# Mutating a minibinder against a Smittium culicis YCII-related protein

The starting design is a 79-residue minibinder that lays its first helix across a sheet of the YCII-related domain-containing protein from Smittium culicis and pairs a strand with the sheet's edge. All structures and binding outcomes here are computed predictions, and none has been measured.

Target: MTVKNPTKFLVYIENKRDQKAIQALNVIREQHLVSAKNAQKNDIISLRSEMLDKNGKVIANSFVCFLESVEEIKSFLTRDIYYKMGVWDFNTLKITEI

Starting design: EEERRRREEEERKLRELRDLIFFIIQYSKSLGGDKLSDDQYEEFYETYLSKGKSEIDEDGLVIIVVEDVEELLREILSQ

Computed backbone of the complex, before any changes:
């Protein structure tokens, strides 16, 4: 996909806290990391982070992204396996243009 | 030439990391990050970097441990 007029965005999203979401995360994190790394290689993601609790559990993700709009950010996130498998809590999504 | 290019890329990534951490802290009201002055944020960021927590791995992934952020915020806000 070619991004014509990219804008820099900061994106933050927390994981759901229920046991089903935690179990899904444990199963699919490596698949997510592969797709996130590919998005980084394709210049969609410039920087990506995982936020861990004290036990090493991933509880949130943050990204620096280059996309055209907030709507493109949401489309990008909804294609991620973390969205499809119910890992991400979209009620916590924060997007800021910079 | 290769070393200079590598340094420039690292500097860009560090600037992006700074923006990302500022963003996270701004939205973490339970941590009190929204109470930081500009000077306190600079102190937080420089201290956080000095602890080696800002390194970006070869795959471009940054790991942020929430307890480390909370402890440093509490220290700075208690001044």
């Amino acid at each position: 996909m070619t991004v014509k007029n990219p804008t820099k965005f900061l994106v933050y999203i927390e994981n759901k806290r229920d046991q089903k979401a935690i179990q899904a995360l444990n199963v699919i994190r490596e698949q997510h990391l592969v797709s996130a790394k590919n998005a980084q290689k394709n210049d969609i993601i410039s920087l990506r982070s995982e936020m861990l609790d004290k036990n090493g559990k991933v509880i949130a993700n943050s990204f620096v992204c280059f996309l055209e709009s907030v709507e493109e950010i949401k489309s990008f996130l909804t294609r991620d396996i973390y969205y499809k498998m119910g890992v991400w809590d979209f009620n916590t999504l924060k997007i800021t243009e910079i | 030439e290769e070393e200079r290019r590598r340094r420039e890329e690292e500097e860009r990534k560090l600037r992006e990391l700074r923006d990302l951490i500022f963003f996270i802290i701004q939205y973490s009201k339970s941590l009190g990050g929204d109470k930081l002055s500009d000077d306190q944020y600079e102190e937080f960021y420089e201290t956080y970097l000095s602890k080696g927590k800002s390194e970006i791995d070869e795959d471009g992934l940054v790991i942020i441990v929430v307890e480390d952020v909370e402890e440093l915020l509490r220290e700075i806000l208690s001044q």

On the binder's helix, Leu20 lies against target Leu10, Leu47, Ser62 and Val64, while Phe23 covers target Leu10, Val11, Tyr12, Lys94 and Thr96. Binder Val62, Ile64 and Val66 form backbone hydrogen bonds along target Arg48, Glu50 and Leu52. Each mutant is compared with the current lead, initially this design.

## D19P and L61Y

Problem: Does the D19P/L61Y mutant show enhanced predicted affinity over the current lead?

Solution: No, predicted affinity is diminished. Binder Pro19 trades a salt bridge to target Lys8 and contact with Leu10 for contact with Ile98. Binder Tyr61 keeps leucine's partners and adds target Leu33. Proline may strain the helix, but neither mutation is isolated here.

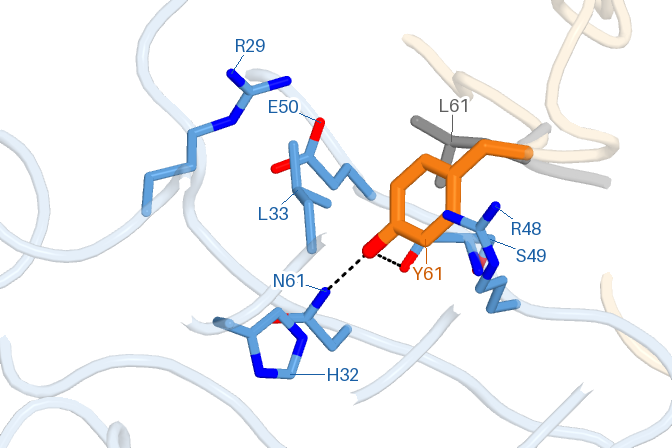
L61Y, with the old side chain gray, the new one orange and target residues blue, including Leu33, Arg48 and Glu50. Only one of the repeated predictions is pictured each time, with dashes for its possible hydrogen bonds; a bond that most other predictions lack is treated as absent in the text.

## D59K

Problem: Does D59K improve modelled binding?

Solution: No, it is predicted to be roughly neutral. This loop residue loses its salt bridge to target Lys37 and puts a like charge beside it, while its backbone bond moves from target Arg48 to Gln40. The bridge appears dispensable.

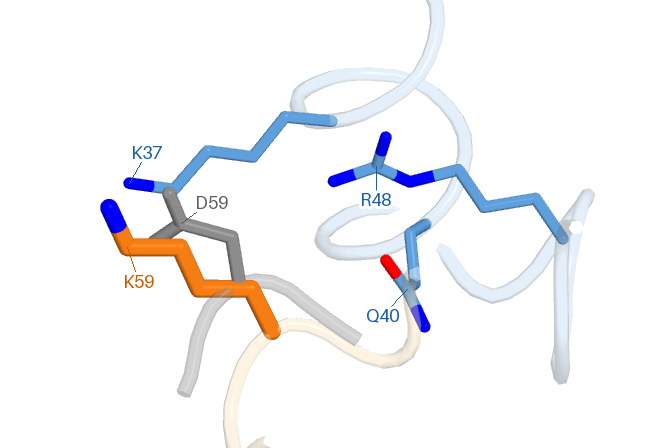
D59K beside target Lys37, Gln40 and Arg48.

## I64G

Problem: Is the I64G mutant expected to bind less well than the current lead?

Solution: Yes, less well in the model. The binder strand keeps its backbone bonds to target Glu50 and Leu52, but glycine has no side chain to cover Met51. Lost packing and a floppier strand are plausible causes.

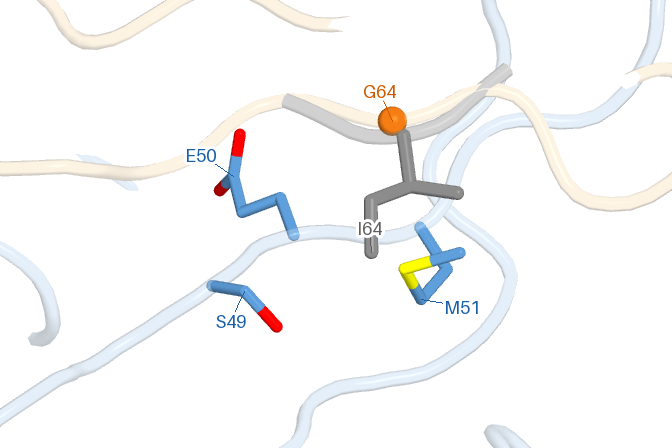
I64G beside target Ser49, Glu50 and Met51.

## Y27L, L61I and V62A

Problem: Would Y27L, L61I and V62A be worth keeping for predicted binding?

Solution: Not especially; predicted binding barely changes. On the helix, Leu27 retains target Lys94 and adds Tyr12. On the strand, Ile61 keeps only target Arg48, and binder Ala62 loses target Leu47 while preserving the backbone pairing. Gains and losses may cancel, or each may matter little.

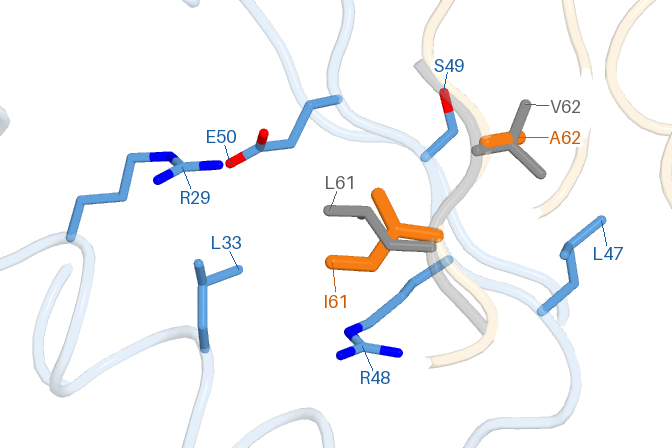
V62A and L61I along target Leu47 to Glu50.

## I56M and I63V

Problem: Can I order I56M with I63V without expecting to lose binding?

Solution: Yes, binding is predicted to hold steady. In the binder's loop, Met56 lets go of target Leu47, a contact that seems expendable. Binder Val63, branched and suited to a strand like isoleucine, still meets target Leu52.

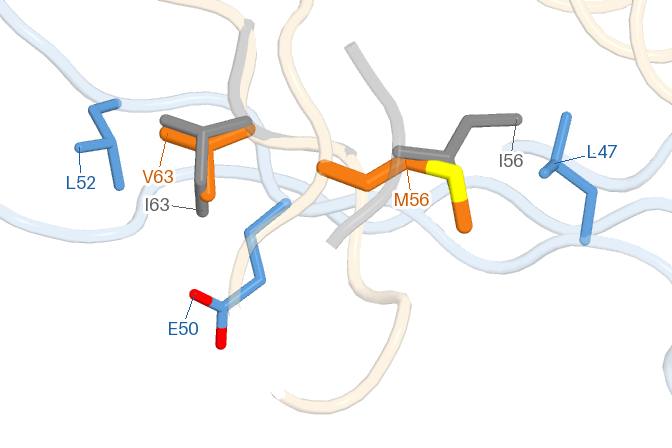
I63V and I56M with target Leu47, Glu50 and Leu52.

## F23W, D59N and G60A

Problem: I'm worried F23W, D59N and G60A might wreck predicted binding. Should I be?

Solution: Yes, binding is predicted to worsen greatly. The mutant cannot be placed reliably, so its contacts are unknown. Tryptophan may overfill the site of binder Phe23, or alanine may restrict the backbone where the strand begins. Asn59 gives up the charge that paired with target Lys37, though D59K tolerates that loss.

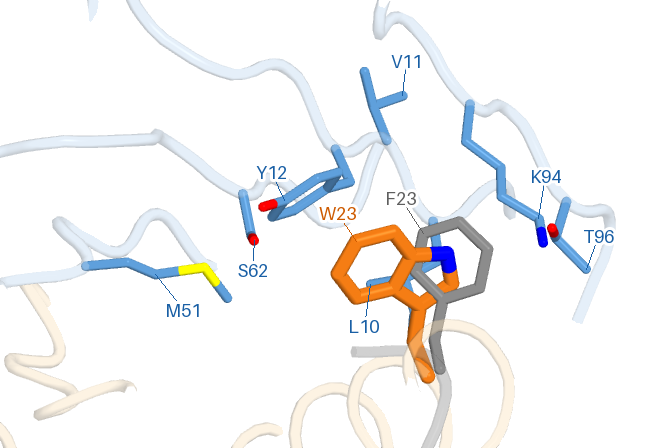
F23W with target Leu10, Tyr12, Lys94 and Thr96.

## L20F, I24K and I64T

Problem: Does the L20F/I24K/I64T mutant show enhanced computed affinity?

Solution: No, computed affinity falls. Binder Phe20 gains target Ser49 but loses Leu47 and Val64. Binder Lys24 brings a charge near target Met51, which Thr64 on the strand no longer touches. Poorer coverage of this nonpolar surface is a likely cause, with no single mutation identifiable.

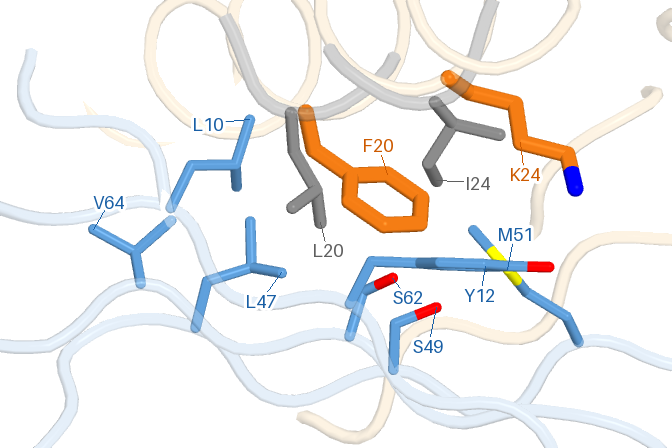
L20F and I24K with target Leu10, Leu47, Met51 and Ser62.

## D59S

Problem: Does D59S improve predicted binding?

Solution: No, the prediction is about even. Serine loses the salt bridge but still touches target Lys37, and it hydrogen-bonds to Arg48 through both side chain and backbone. Again, this loop position seems not to need a negative charge.

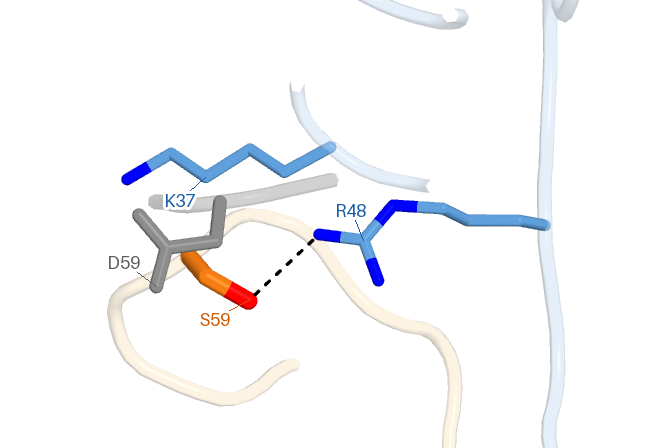
D59S beside target Lys37 and Arg48.

## V62T

Problem: Does the V62T mutant bind less well in the model?

Solution: No, it is predicted to bind just as well. Threonine loses target Leu47 but retains Ser49 and the backbone bonds to Arg48 and Glu50. Strand pairing probably matters more here than a nonpolar side chain.

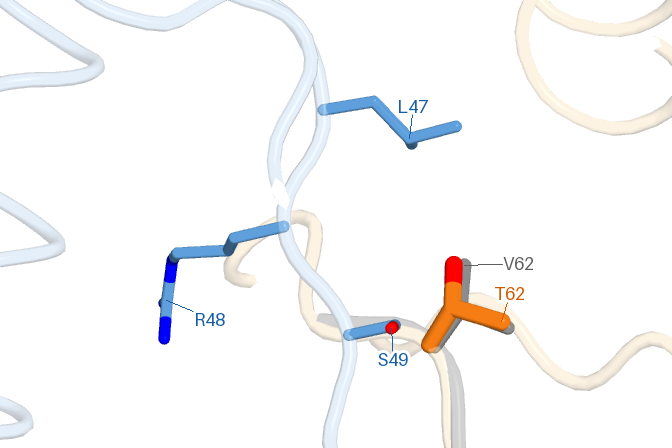
V62T beside target Leu47, Arg48 and Ser49.

## L61Q

Problem: If L61Q were adopted, would predicted binding justify keeping it?

Solution: Not especially; modelled binding hardly moves. Leucine rests against target Arg48, Ser49 and Glu50, whereas glutamine drops the serine and hydrogen-bonds to the charged pair. Either chemistry seems acceptable.

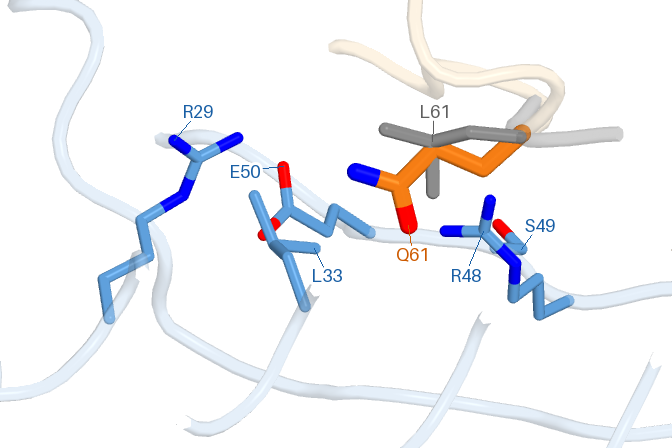
L61Q beside target Arg48, Ser49 and Glu50.

## D19R and I24Q

Problem: Can I order D19R with I24Q without expecting weaker binding?

Solution: Yes, predicted binding holds. Binder Arg19 loses the bridge to target Lys8 and only grazes the surface. Binder Gln24 keeps target Met51, adds Tyr12 and hydrogen-bonds to Ser49, perhaps offsetting packing lost elsewhere on target Leu47 and Val64.

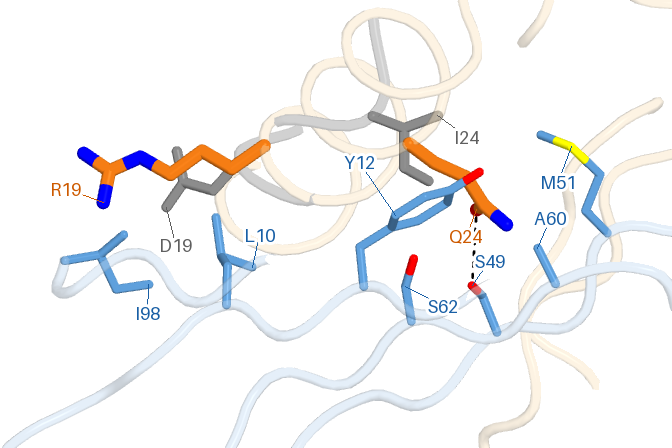
I24Q and D19R with target Leu10, Tyr12, Ser49 and Met51.

## D19E

Problem: Should I worry that D19E might spoil predicted binding?

Solution: No, it seems to leave predicted binding alone. The longer acid preserves the salt bridge to target Lys8 and sheds contact with Leu10. The starting design remains the current lead.

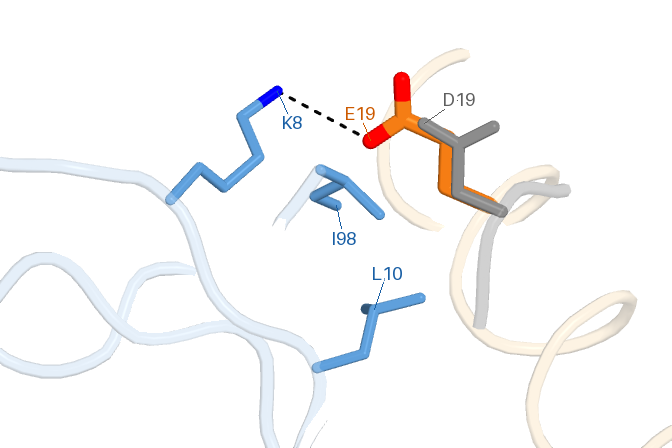
D19E with target Lys8, Leu10 and Ile98.

## Y27N

Problem: Does the Y27N mutant show enhanced predicted affinity?

Solution: Yes, predicted affinity is enhanced, and this mutant becomes the current lead. Asparagine keeps target Lys94 and adds Tyr12. Binder Ile24 also reaches that tyrosine and binder Phe23 gains target Ile95, although binder Asp19 loses its salt bridge. Removing the bulky ring may let the helix settle. Leucine makes the same contacts at position 27 in a neutral triple mutant, so those contacts alone do not explain the gain.

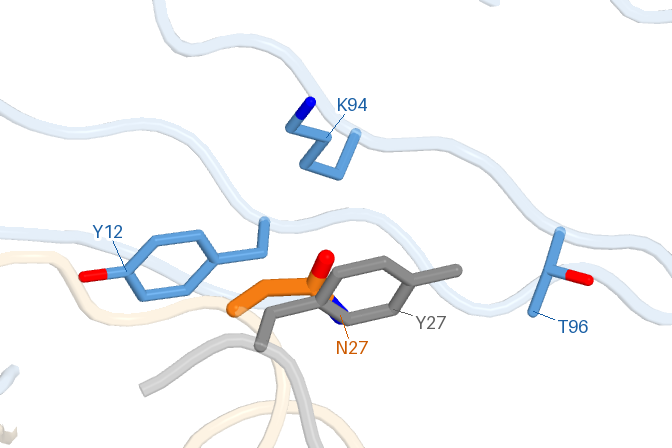
Y27N with target Tyr12, Lys94 and Thr96.

## E16F and L61S

Problem: Do E16F and L61S improve modelled binding?

Solution: No, they make predicted binding far worse. In the current lead, helix residue Glu16 forms a salt bridge with target Lys8 and a hydrogen bond with Ser46. Phenylalanine loses both and lies against target Leu47, Ser49 and Val64, and the binder shifts. Binder Ser61 exchanges its packing for a hydrogen bond to target Arg48. The ring may displace the helix, though serine could contribute.

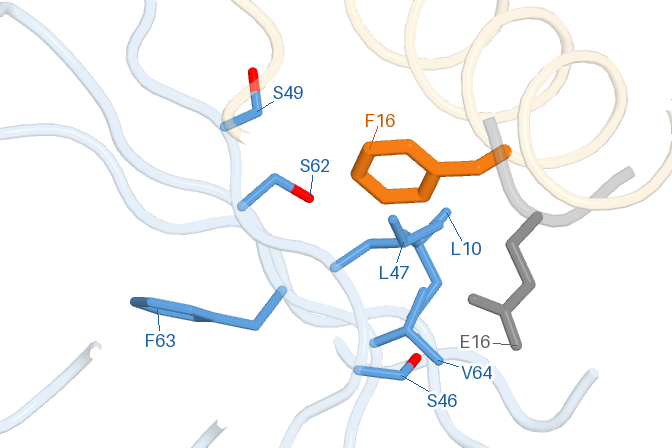
E16F with target Ser46, Leu47, Ser49 and Val64.

## E16A

Problem: Is the E16A mutant predicted to bind less well than the current lead?

Solution: No, just as well in the model. Alanine also loses the bonds to target Lys8 and Ser46, and scarcely reaches the surface. The preceding decline therefore more likely reflects phenylalanine's bulk, L61S or both.

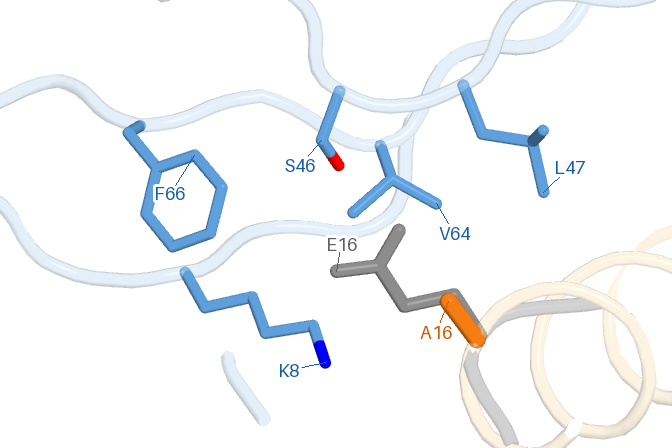
E16A with target Lys8, Ser46, Leu47 and Val64.

## L61Y

Problem: Would L61Y alone be worth keeping for predicted binding?

Solution: Not especially; computed binding barely changes. Tyrosine stays against target Arg48 and Glu50, loses Ser49 and hydrogen-bonds to Glu50. This points toward proline as the trouble in D19P/L61Y, although the current lead now differs.

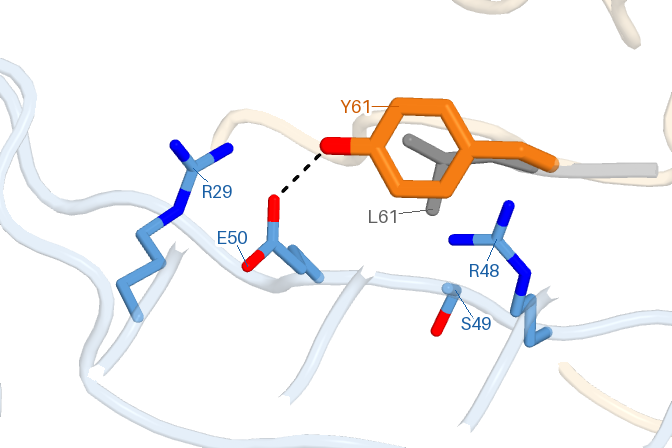
L61Y with target Arg29, Arg48 and Glu50.

## L20M and Y45F

Problem: Can I order L20M with Y45F without expecting to lose binding?

Solution: Yes, binding is predicted to improve, and both join Y27N in the current lead. Binder Met20 keeps target Leu47, Ser62 and Phe63 while trading Val64 for Arg48, and binder Val62 regains target Leu47. Position 45, in the binder's second helix, makes no lasting contact before or after. Flexible methionine may fit this largely nonpolar patch better, but the pair is tested only together.

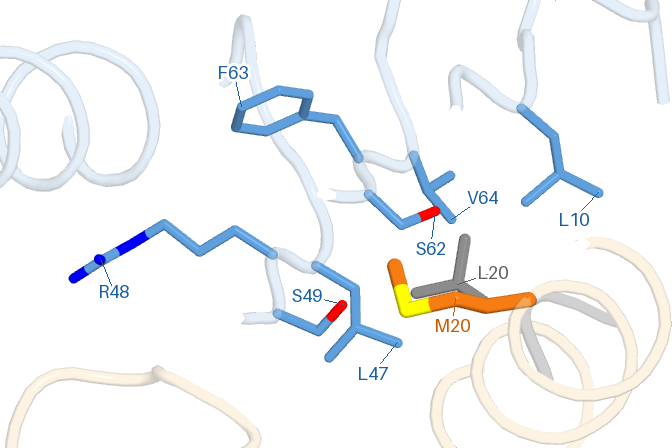
L20M with target Leu47, Arg48, Ser62 and Phe63.

## S28N, D34E and L61Y

Problem: I'm worried S28N, D34E and L61Y might wreck predicted binding. Should I be?

Solution: No, they are predicted to enhance it, and all three enter the current lead. In the loop after the first helix, Asn28 preserves serine's hydrogen bond to target Tyr12, while binder position 34 stays out of steady contact. Binder Tyr61 again bonds to target Glu50, and binder Met20 swaps target Arg48 for Leu10. Since L61Y alone is neutral in the earlier lead, the contacts do not clearly explain this gain.

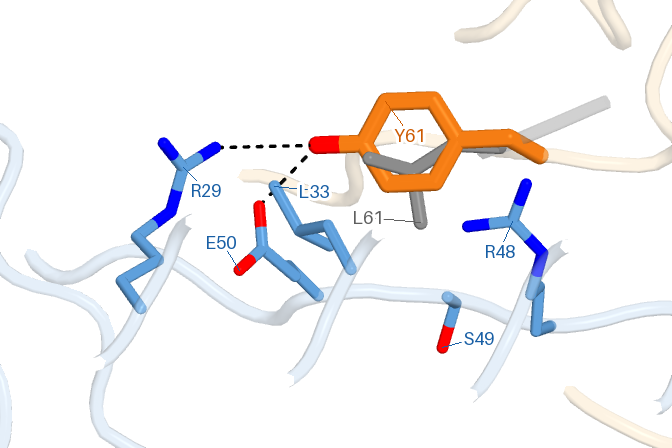
L61Y with target Leu33, Arg48 and Glu50.

## L17I, D19L and N28V

Problem: Does the L17I/D19L/N28V mutant show enhanced computed affinity?

Solution: No, computed affinity is greatly diminished, and the current lead stands. Binder Val28 touches target Tyr12 and Met51, but its side chain cannot hydrogen-bond. Binder Ile17 still meets target Leu47, and binder Leu19 remains peripheral. Elsewhere, binder Lys13 loses its bond to target Ser46. Losing the bond to target Tyr12 may matter, but that is not isolated.

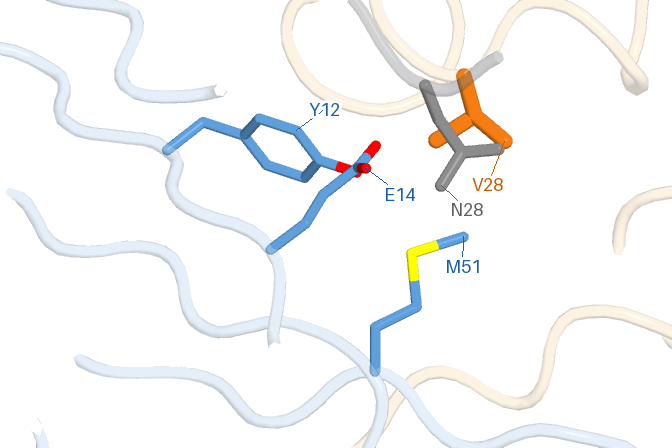
N28V with target Tyr12, Glu14 and Met51.

## The resulting design

The best design carries L20M, Y27N, S28N, D34E, Y45F and L61Y. It is predicted to bind far better than the start, with a confidently modelled interface.

Final design: EEERRRREEEERKLRELRDMIFFIIQNNKSLGGEKLSDDQYEEFFETYLSKGKSEIDEDGYVIIVVEDVEELLREILSQ

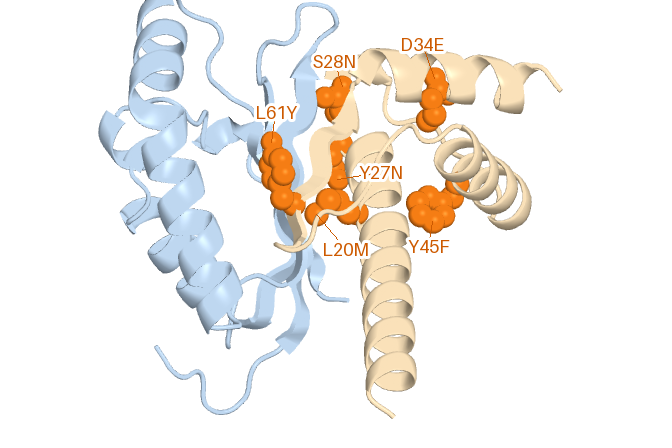
The final complex, with the target pale blue, the binder pale orange and side chains that differ from the start as orange spheres.

## What this target wants

The predictions favor a binder strand paired with target Arg48, Glu50 and Leu52, with a nonpolar side chain such as binder Ile64 covering target Met51. On the binder's helix, they favor flexible, nonpolar Met20, aromatic Phe23 and compact Asn27, the only individually isolated gain. A hydrogen-bonding residue at binder position 28 appears to suit target Tyr12.

Binder positions 19, 59, 61 and 62 tolerate varied side chains, and the individual salt bridges appear optional. The predictions disfavor glycine at binder position 64. Less certainly, because the evidence comes from combined mutations, they warn against proline at 19, large rings at 16 or 20, tryptophan at 23, lysine at 24, valine at 28, alanine at 60 and threonine at 64.